User: What surface does this binder cover? The target is an ArsR-family DNA-binding transcriptional regulator from Bacillota, possibly one domain of it, and the design is an 82-residue minibinder.

Target: MKKSIDIRISAPMEFLNSLFALGTDKGFIEMIRAFDLEPNAKITGMLQEMKKTLSHYIQQELTYFFDSSGLGFILYKYIVHNPTLDKVNEIIDQVQQDTADEFVFKIIESVCKNTLPERGTPAYKAFKGKQLKLLQLIQDTKFQDENRKSRVIEAVENPEEIKQRFTLLLNRLNTVAFTPFEDEIIKNIETEKPRYDAMLKDNPDLFISQYLNIDSLKDHPPGYVLHLSFFKYVSCHAYSSYQENVRDWFVLGIYSELLFNDSAIAERQAHFFKVLSDVNRIAIIRLLSERPWFGQELAEALNISPPTVSYHIGFLQQIGVVSFTRTENRFYYELDRDKLLRPLDDFLKSF

Starting design: NSHIRFSLRYARKLLDRLENPGGLTNIEISVKIWLLKRQLDFLERKLSKSDPNLPEVKDWRRRFEEIERKYGGLDAEFEFSR

Structure prediction before any mutation:
Amino acid sequence: MKKSIDIRISAPMEFLNSLFALGTDKGFIEMIRAFDLEPNAKITGMLQEMKKTLSHYIQQELTYFFDSSGLGFILYKYIVHNPTLDKVNEIIDQVQQDTADEFVFKIIESVCKNTLPERGTPAYKAFKGKQLKLLQLIQDTKFQDENRKSRVIEAVENPEEIKQRFTLLLNRLNTVAFTPFEDEIIKNIETEKPRYDAMLKDNPDLFISQYLNIDSLKDHPPGYVLHLSFFKYVSCHAYSSYQENVRDWFVLGIYSELLFNDSAIAERQAHFFKVLSDVNRIAIIRLLSERPWFGQELAEALNISPPTVSYHIGFLQQIGVVSFTRTENRFYYELDRDKLLRPLDDFLKSF
Amino acid sequence: NSHIRFSLRYARKLLDRLENPGGLTNIEISVKIWLLKRQLDFLERKLSKSDPNLPEVKDWRRRFEEIERKYGGLDAEFEFSR
């Protein structure tokens, strides 16, 4: 059966990724440097500004739920099972609408899946809302992380408290940390999206094997969503819906290409310069350096057809130099100066 | 092809570094384990059964598994949410 991957930008999934980036006990910047990479100034500056908005109490709660032992990962279930909800506050409302027992049972389904009876059986259903049974199930489950086990126990013993603390944290982080930067985050992803669209189109088997690290897509009739992520940076993750009528998800960092390509650095440099080596594309870059332009304005200014502008813009988008923005039923193009200037600077510094 | 050649070179480099990890932090070890696993997974998928490199890649897999046992608690930490 032929399967499809739908590359999308999900604000709720990116919100979740931002919480992991802010809450990591390993340090987000230190992890990128462990890949022998320097994080770009956009992400380091943004994380600093996000952290400045948070009280000490909120930072402690962020660590509790979103460090390597935290249970905040469970938000993914609300996102994947509600794919038509595209706003963060709508997903938070889903968490709040669950009872505390439903919330905790979602956690148990994730962390004790290998110890639970078969899904849908009376034995499986007998655990829901039964504190003593859940505590015994946790005792019978092998945990590699004792801190995570301790937090699961805390959630089972204090379901209302943990759910309320989680909901409070999510609302606060959305309001003061994520929402102020959401447009900038989405713009950074949109700048990179055409490159990943092209990779998937041009060589889907290589994309699946190398970027998603799987042999093939499983037969899953609803198909797959791939969320491109700014905060995942170079890493990836897969989320199963465990439902035949709901799409499964991948999350892929927008800078993942950096992991796979010593010779692709040279090939990217060569392609970058090849794209820049056209008279019309140089003229487009010069006009966009002054202000954003609508495509018809570019066509008129350059005395070329609108389809010819779109053709050239496609190459500039593929290398990330031009981004595409919709406003008031119109589309305009904008220069990403960092995406233009950084590769030139990097090339010059290599001498 | 060029992707296979890159992965062969990179997997060897990562494996050699992990077998001599002096000076690496736990985060750096965790990242290199993750990267090496991905390179080995890719190579094992893409090399034909008759490829002359396949025996060496299988040897690298065995050596990787020993490293993974030694550092086993570290793999999940760099992925932010596992």

Advisor: It covers a hydrophobic patch formed by the target's Met31, Ala34 and Phe35, the area around Leu259 and Phe260, and a more polar stretch from Leu206 to Asp215. The binder's second helix supplies most of the contacts. All structures and binding effects here are computed, not measured.

User: The first candidate carries Y10D and R38E. Tyr10, in helix 1, grazes the target's Leu259. Arg38, in helix 2, hydrogen-bonds to the target backbone at Gln210 and Tyr211 and rests against Asn213. Would switching to it be an improvement?

Advisor: No, a large setback is predicted, with no reliable binding pose. Glutamate cannot donate arginine's hydrogen bonds, a plausible cause, but the two edits are not separated.

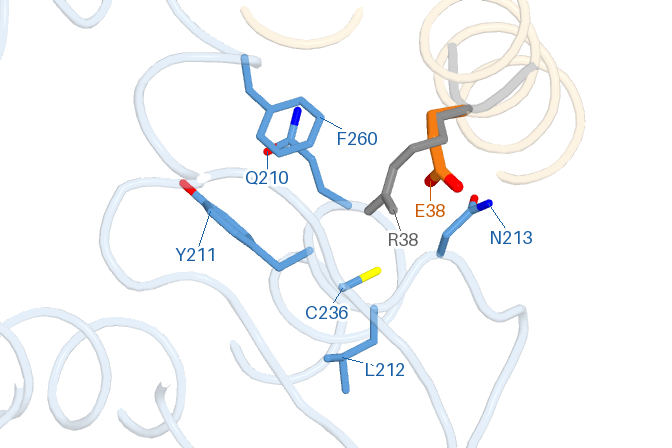
R38E near the target's Gln210, Tyr211 and Asn213, with the old side chain gray, the new one orange and target residues blue. Dashes in these pictures mark polar contacts in a single prediction; a bond that most other predictions lack is treated as absent in the text.

User: Phe80, in the binder's tail, has no consistent target contact. What is the expected effect of F80D?

Advisor: It is expected to enhance binding, and becomes the best design so far. Asp80 touches the target's Ala238 and hydrogen-bonds to its backbone, which may secure the tail. The binder's Glu28 also gains salt bridges to the target's Lys339 and Arg342.

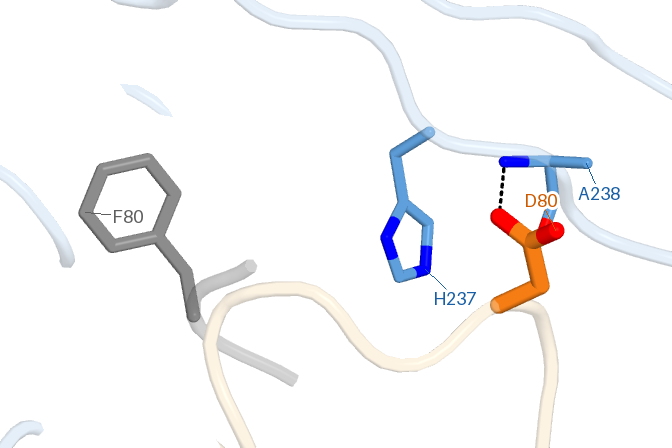
F80D beside the target's His237 and Ala238.

User: Arg17 in helix 1 now lies near the target's Arg342, another positive charge. R17N would impair recognition: true?

Advisor: True, predicted recognition is much poorer, and the edit is dropped. No dependable pose remains. Removing a like-charge pairing might seem helpful, so the contacts do not explain this result.

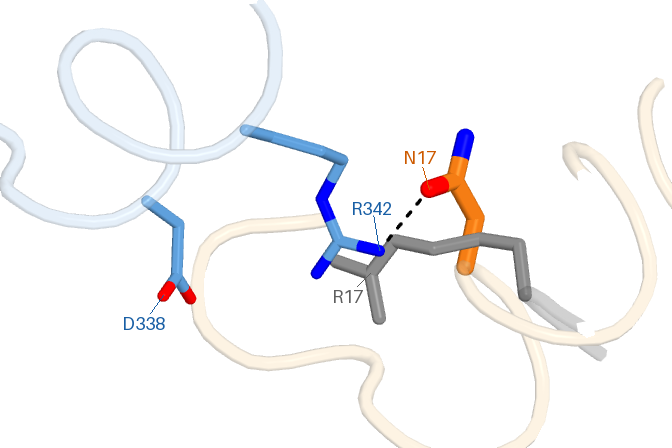
R17N with the target's Asp338 and Arg342.

User: In helix 2, Val31 sits against the target's Ala34 and Phe35, while Gln39 brushes its Phe260. Would V31S with Q39W improve on the best design so far?

Advisor: No, the prediction is a major setback, without a convincing complex. Serine may weaken the hydrophobic contact, or tryptophan may crowd the interface; neither can be blamed alone.

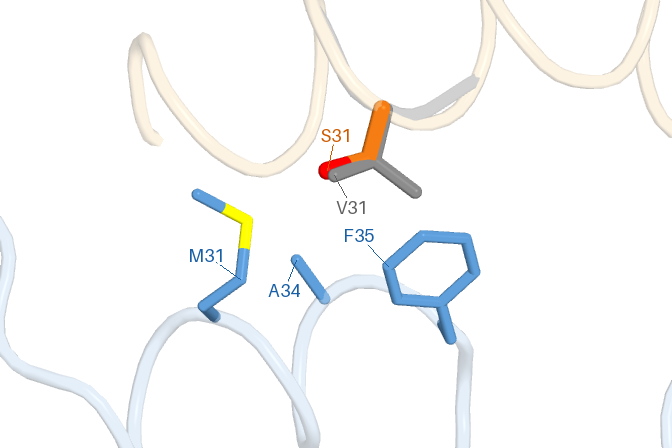
V31S by the target's Met31, Ala34 and Phe35.

User: Asp41 in helix 2 hydrogen-bonds to the target's Asn213. In short, what should D41H do?

Advisor: It is expected to diminish binding, so Asp41 stays. Histidine touches Asn213 without the hydrogen bond. Also lost are hydrogen bonds from the binder's His3 and Arg45 to the target's Gln210 and Ser209, and the salt bridge to the target's Lys339. The larger ring probably unsettles this polar network.

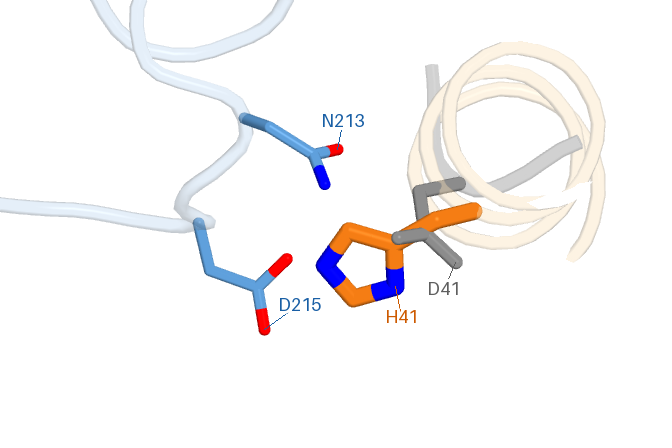
D41H near the target's Asn213 and Asp215.

User: Lys13 in helix 1 touches the target's Asp346, and the binder's Arg38 still bonds to the target's Tyr211 backbone and meets Asn213. Is it true that K13A with R38N impairs recognition?

Advisor: Yes, modelled recognition suffers badly, and neither edit is kept. The binder finds no reliable placement. Asparagine can donate hydrogen bonds but may be too short to reach that backbone. Both candidates lacking Arg38 fare poorly, suggesting it matters, though each carries another edit.

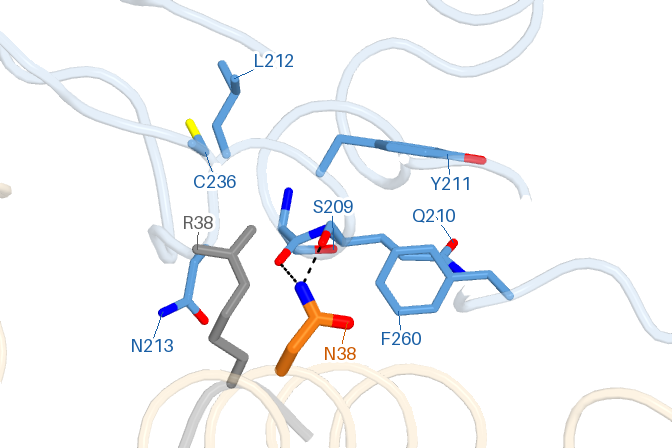
R38N among the target's Gln210, Tyr211, Asn213 and Phe260.

User: The binder's Tyr10 only skims the target's Phe35 and Leu259. Would adopting Y10Q improve the design?

Advisor: Yes, an improvement is predicted, and Y10Q joins F80D. Gln10 makes no lasting target contact. The binder's Arg17 no longer sits near the target's Arg342, but the binder's Glu28 loses its salt bridges too. The aromatic ring appears dispensable, although the contacts offer no clear reason for the gain.

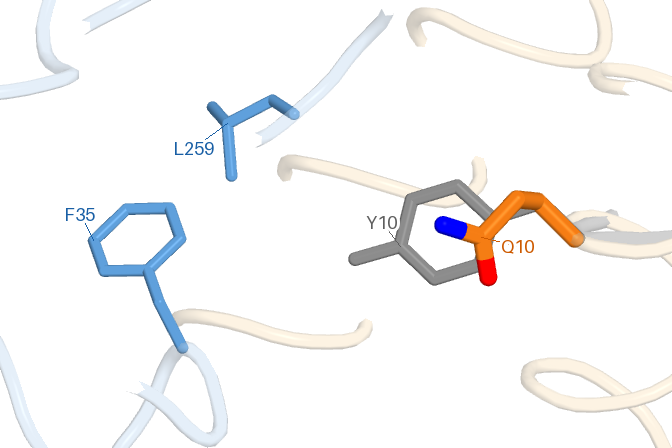
Y10Q with the target's Phe35 and Leu259.

User: Phe42 in helix 2 lies against the target's Leu206, Ser209 and Gln210. What effect is expected from F42A?

Advisor: Binding is expected to fall sharply, so Phe42 stays. No trustworthy pose emerges. Alanine's methyl group probably cannot cover the surface that the ring buries, and here a single edit accounts for the loss.

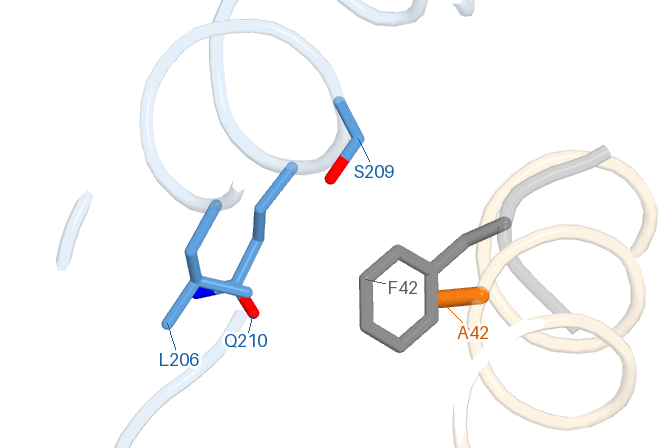
F42A facing the target's Leu206, Ser209 and Gln210.

User: The binder's Lys13 now has no stable contact, while Lys32 in helix 2 forms a salt bridge with the target's Asp36. K13I with K32R would impair recognition: true?

Advisor: Not true; recognition is predicted to improve, and both edits carry forward. Ile13 nestles against the target's Asp346, Lys349 and Ser350. Arg32 keeps the salt bridge and adds a hydrogen bond to the target's Ala34 backbone, despite approaching its positive Arg342. The binder's Arg9 also reaches the target's Ser350, and the binder's Asp16 forms a salt bridge with Lys349. Closer packing along helix 1 and arginine's extra hydrogen-bond donors could each contribute.

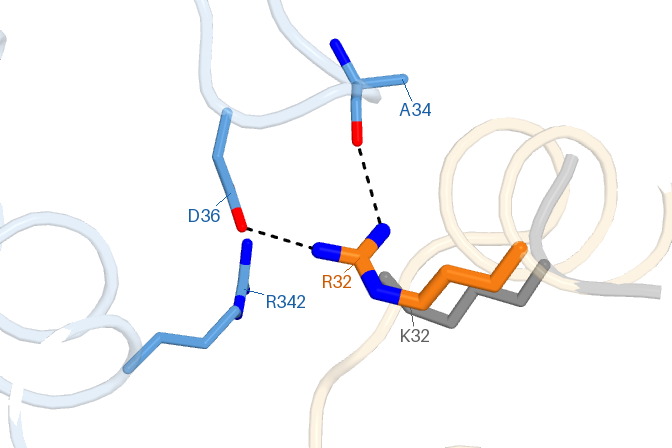
K32R with the target's Ala34, Asp36 and Arg342.

User: Glu65 in helix 3 has no regular partner on the target. Would E65R be a step up?

Advisor: No, it is a predicted setback and is left out. Arg65 has no target partner either, while the binder's Trp34 loses contact with the target's Ser235. The charge reversal may act indirectly, but the contacts do not show how.

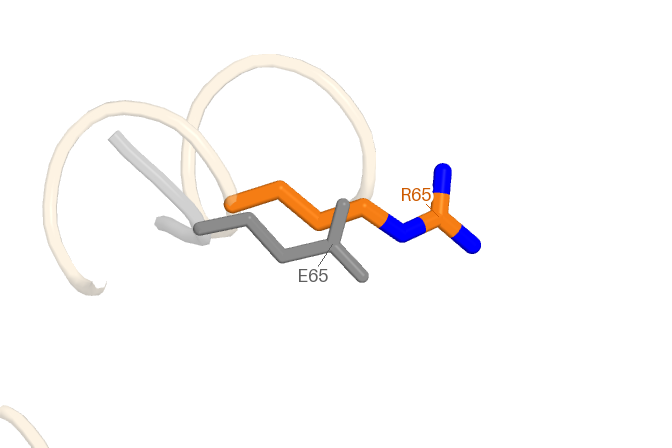
E65R, with no target residue close enough to draw.

User: The binder's Gln39 lightly contacts the target's Leu259 and Phe260, and Glu77 in helix 3 has no persistent contact. What is expected of Q39H with E77F?

Advisor: Stronger binding is expected, making this the best design so far. His39 settles against the target's Phe260 and Phe77 against its Lys26, while the binder's Asp41 adds packing with the target's Asn213. Histidine may suit its aromatic neighbor with less bulk than tryptophan, and phenylalanine may cover lysine's hydrocarbon stem. Their separate contributions are unknown.

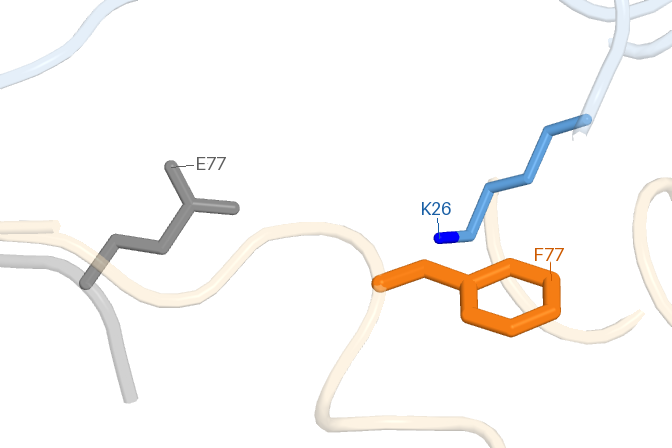
E77F beside the target's Lys26.

User: Lys49, in the loop after helix 2, does not engage the target. Is it true that K49P would hurt recognition?

Advisor: Not true; predicted recognition stays about level, and the edit is not adopted. Pro49 also stays off the interface, which probably explains the tolerance. The binder's Arg82 gains contact with the target's Ala238 without evident benefit.

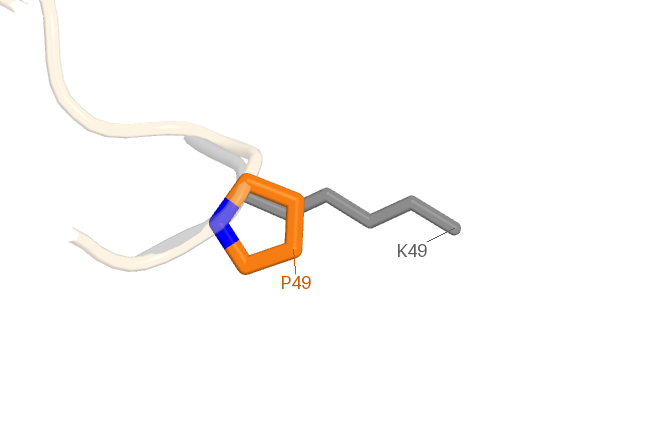
K49P, with no target residue near enough to show.

User: Lys58 in helix 3 also lacks a consistent target contact. Would swapping in K58R help?

Advisor: No, it is predicted to be a lateral move, so Lys58 remains. Arginine finds no target partner and keeps the same charge, so presumably little changes.

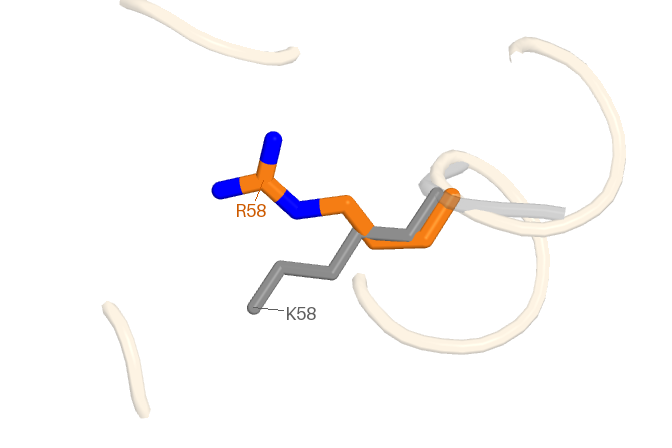
K58R, with no target residue within drawing range.

User: The binder's Val31 rests on the target's Ala34 and Phe35, and its terminal Arg82 grazes the target's Tyr76, Ser110 and Tyr239. What should V31A with R82M do to binding?

Advisor: Little effect is expected, and the pair is not kept. Ala31 retains valine's partners. Met82 tucks against the target's Phe73, Tyr76, His237 and Tyr239, and both it and the binder's Asp80 form backbone hydrogen bonds with the target's Ala238. However, the binder's Glu28 comes near the target's like-charged Asp36. Gains at the tail may be offset by that repulsion or by alanine's smaller size.

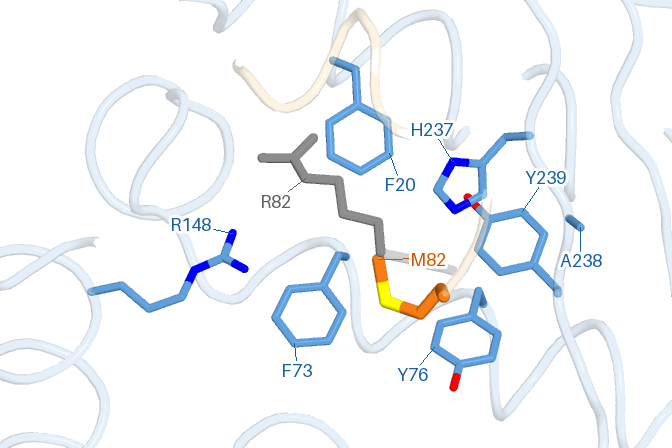
R82M among the target's Phe73, Tyr76, His237, Ala238 and Tyr239.

User: Which design is best overall?

Advisor: The one carrying Y10Q, K13I, K32R, Q39H, E77F and F80D. It is predicted to be far better than the start, with a confidently modelled interface.

Final design: NSHIRFSLRQARILLDRLENPGGLTNIEISVRIWLLKRHLDFLERKLSKSDPNLPEVKDWRRRFEEIERKYGGLDAFFEDSR

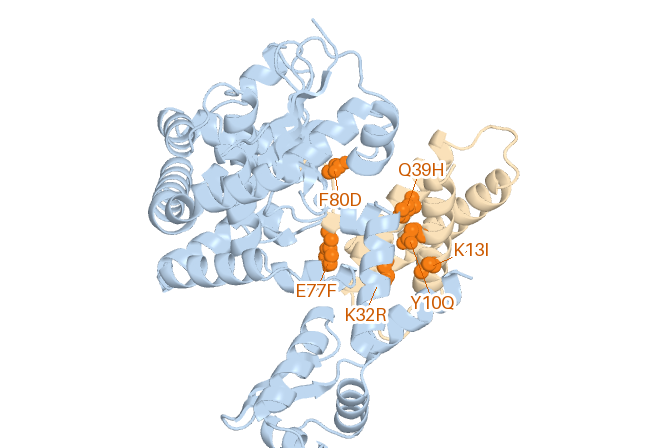
The final complex, with the target pale blue, the binder pale orange and side chains that differ from the start as orange spheres.

User: What does this target want from a binder?

Advisor: The predictions favor a second helix that combines hydrophobic packing with well-placed hydrogen bonds. The binder's Ile27, Val31, Trp34 and Leu35, helped by Phe78 from helix 3, cover the patch around the target's Phe35. A large ring at binder position 42 suits the surface by the target's Leu206. The binder's Arg38, Asp41 and Arg45 bond to the target's Ser209 to Asn213 stretch, with the long arginines reaching its backbone.

Around that core, the predictions favor the binder's Ile13 with Arg32, and His39 with Phe77, each supported only as a pair, plus glutamine at 10 and aspartate at 80. In the final model, the tail holds the target's His237 and Ala238 through the binder's Glu79 and Ser81, and the binder's Arg17 forms salt bridges with the target's Asp345 and Asp346.

They disfavor trimming the binder's Phe42, or placing asparagine at 17, histidine at 41 or arginine at 65. Replacing Arg38 and combining Ser31 with Trp39 also look risky. Extra contacts alone do not guarantee a predicted gain, and a nearby like charge is not reason enough to remove a residue.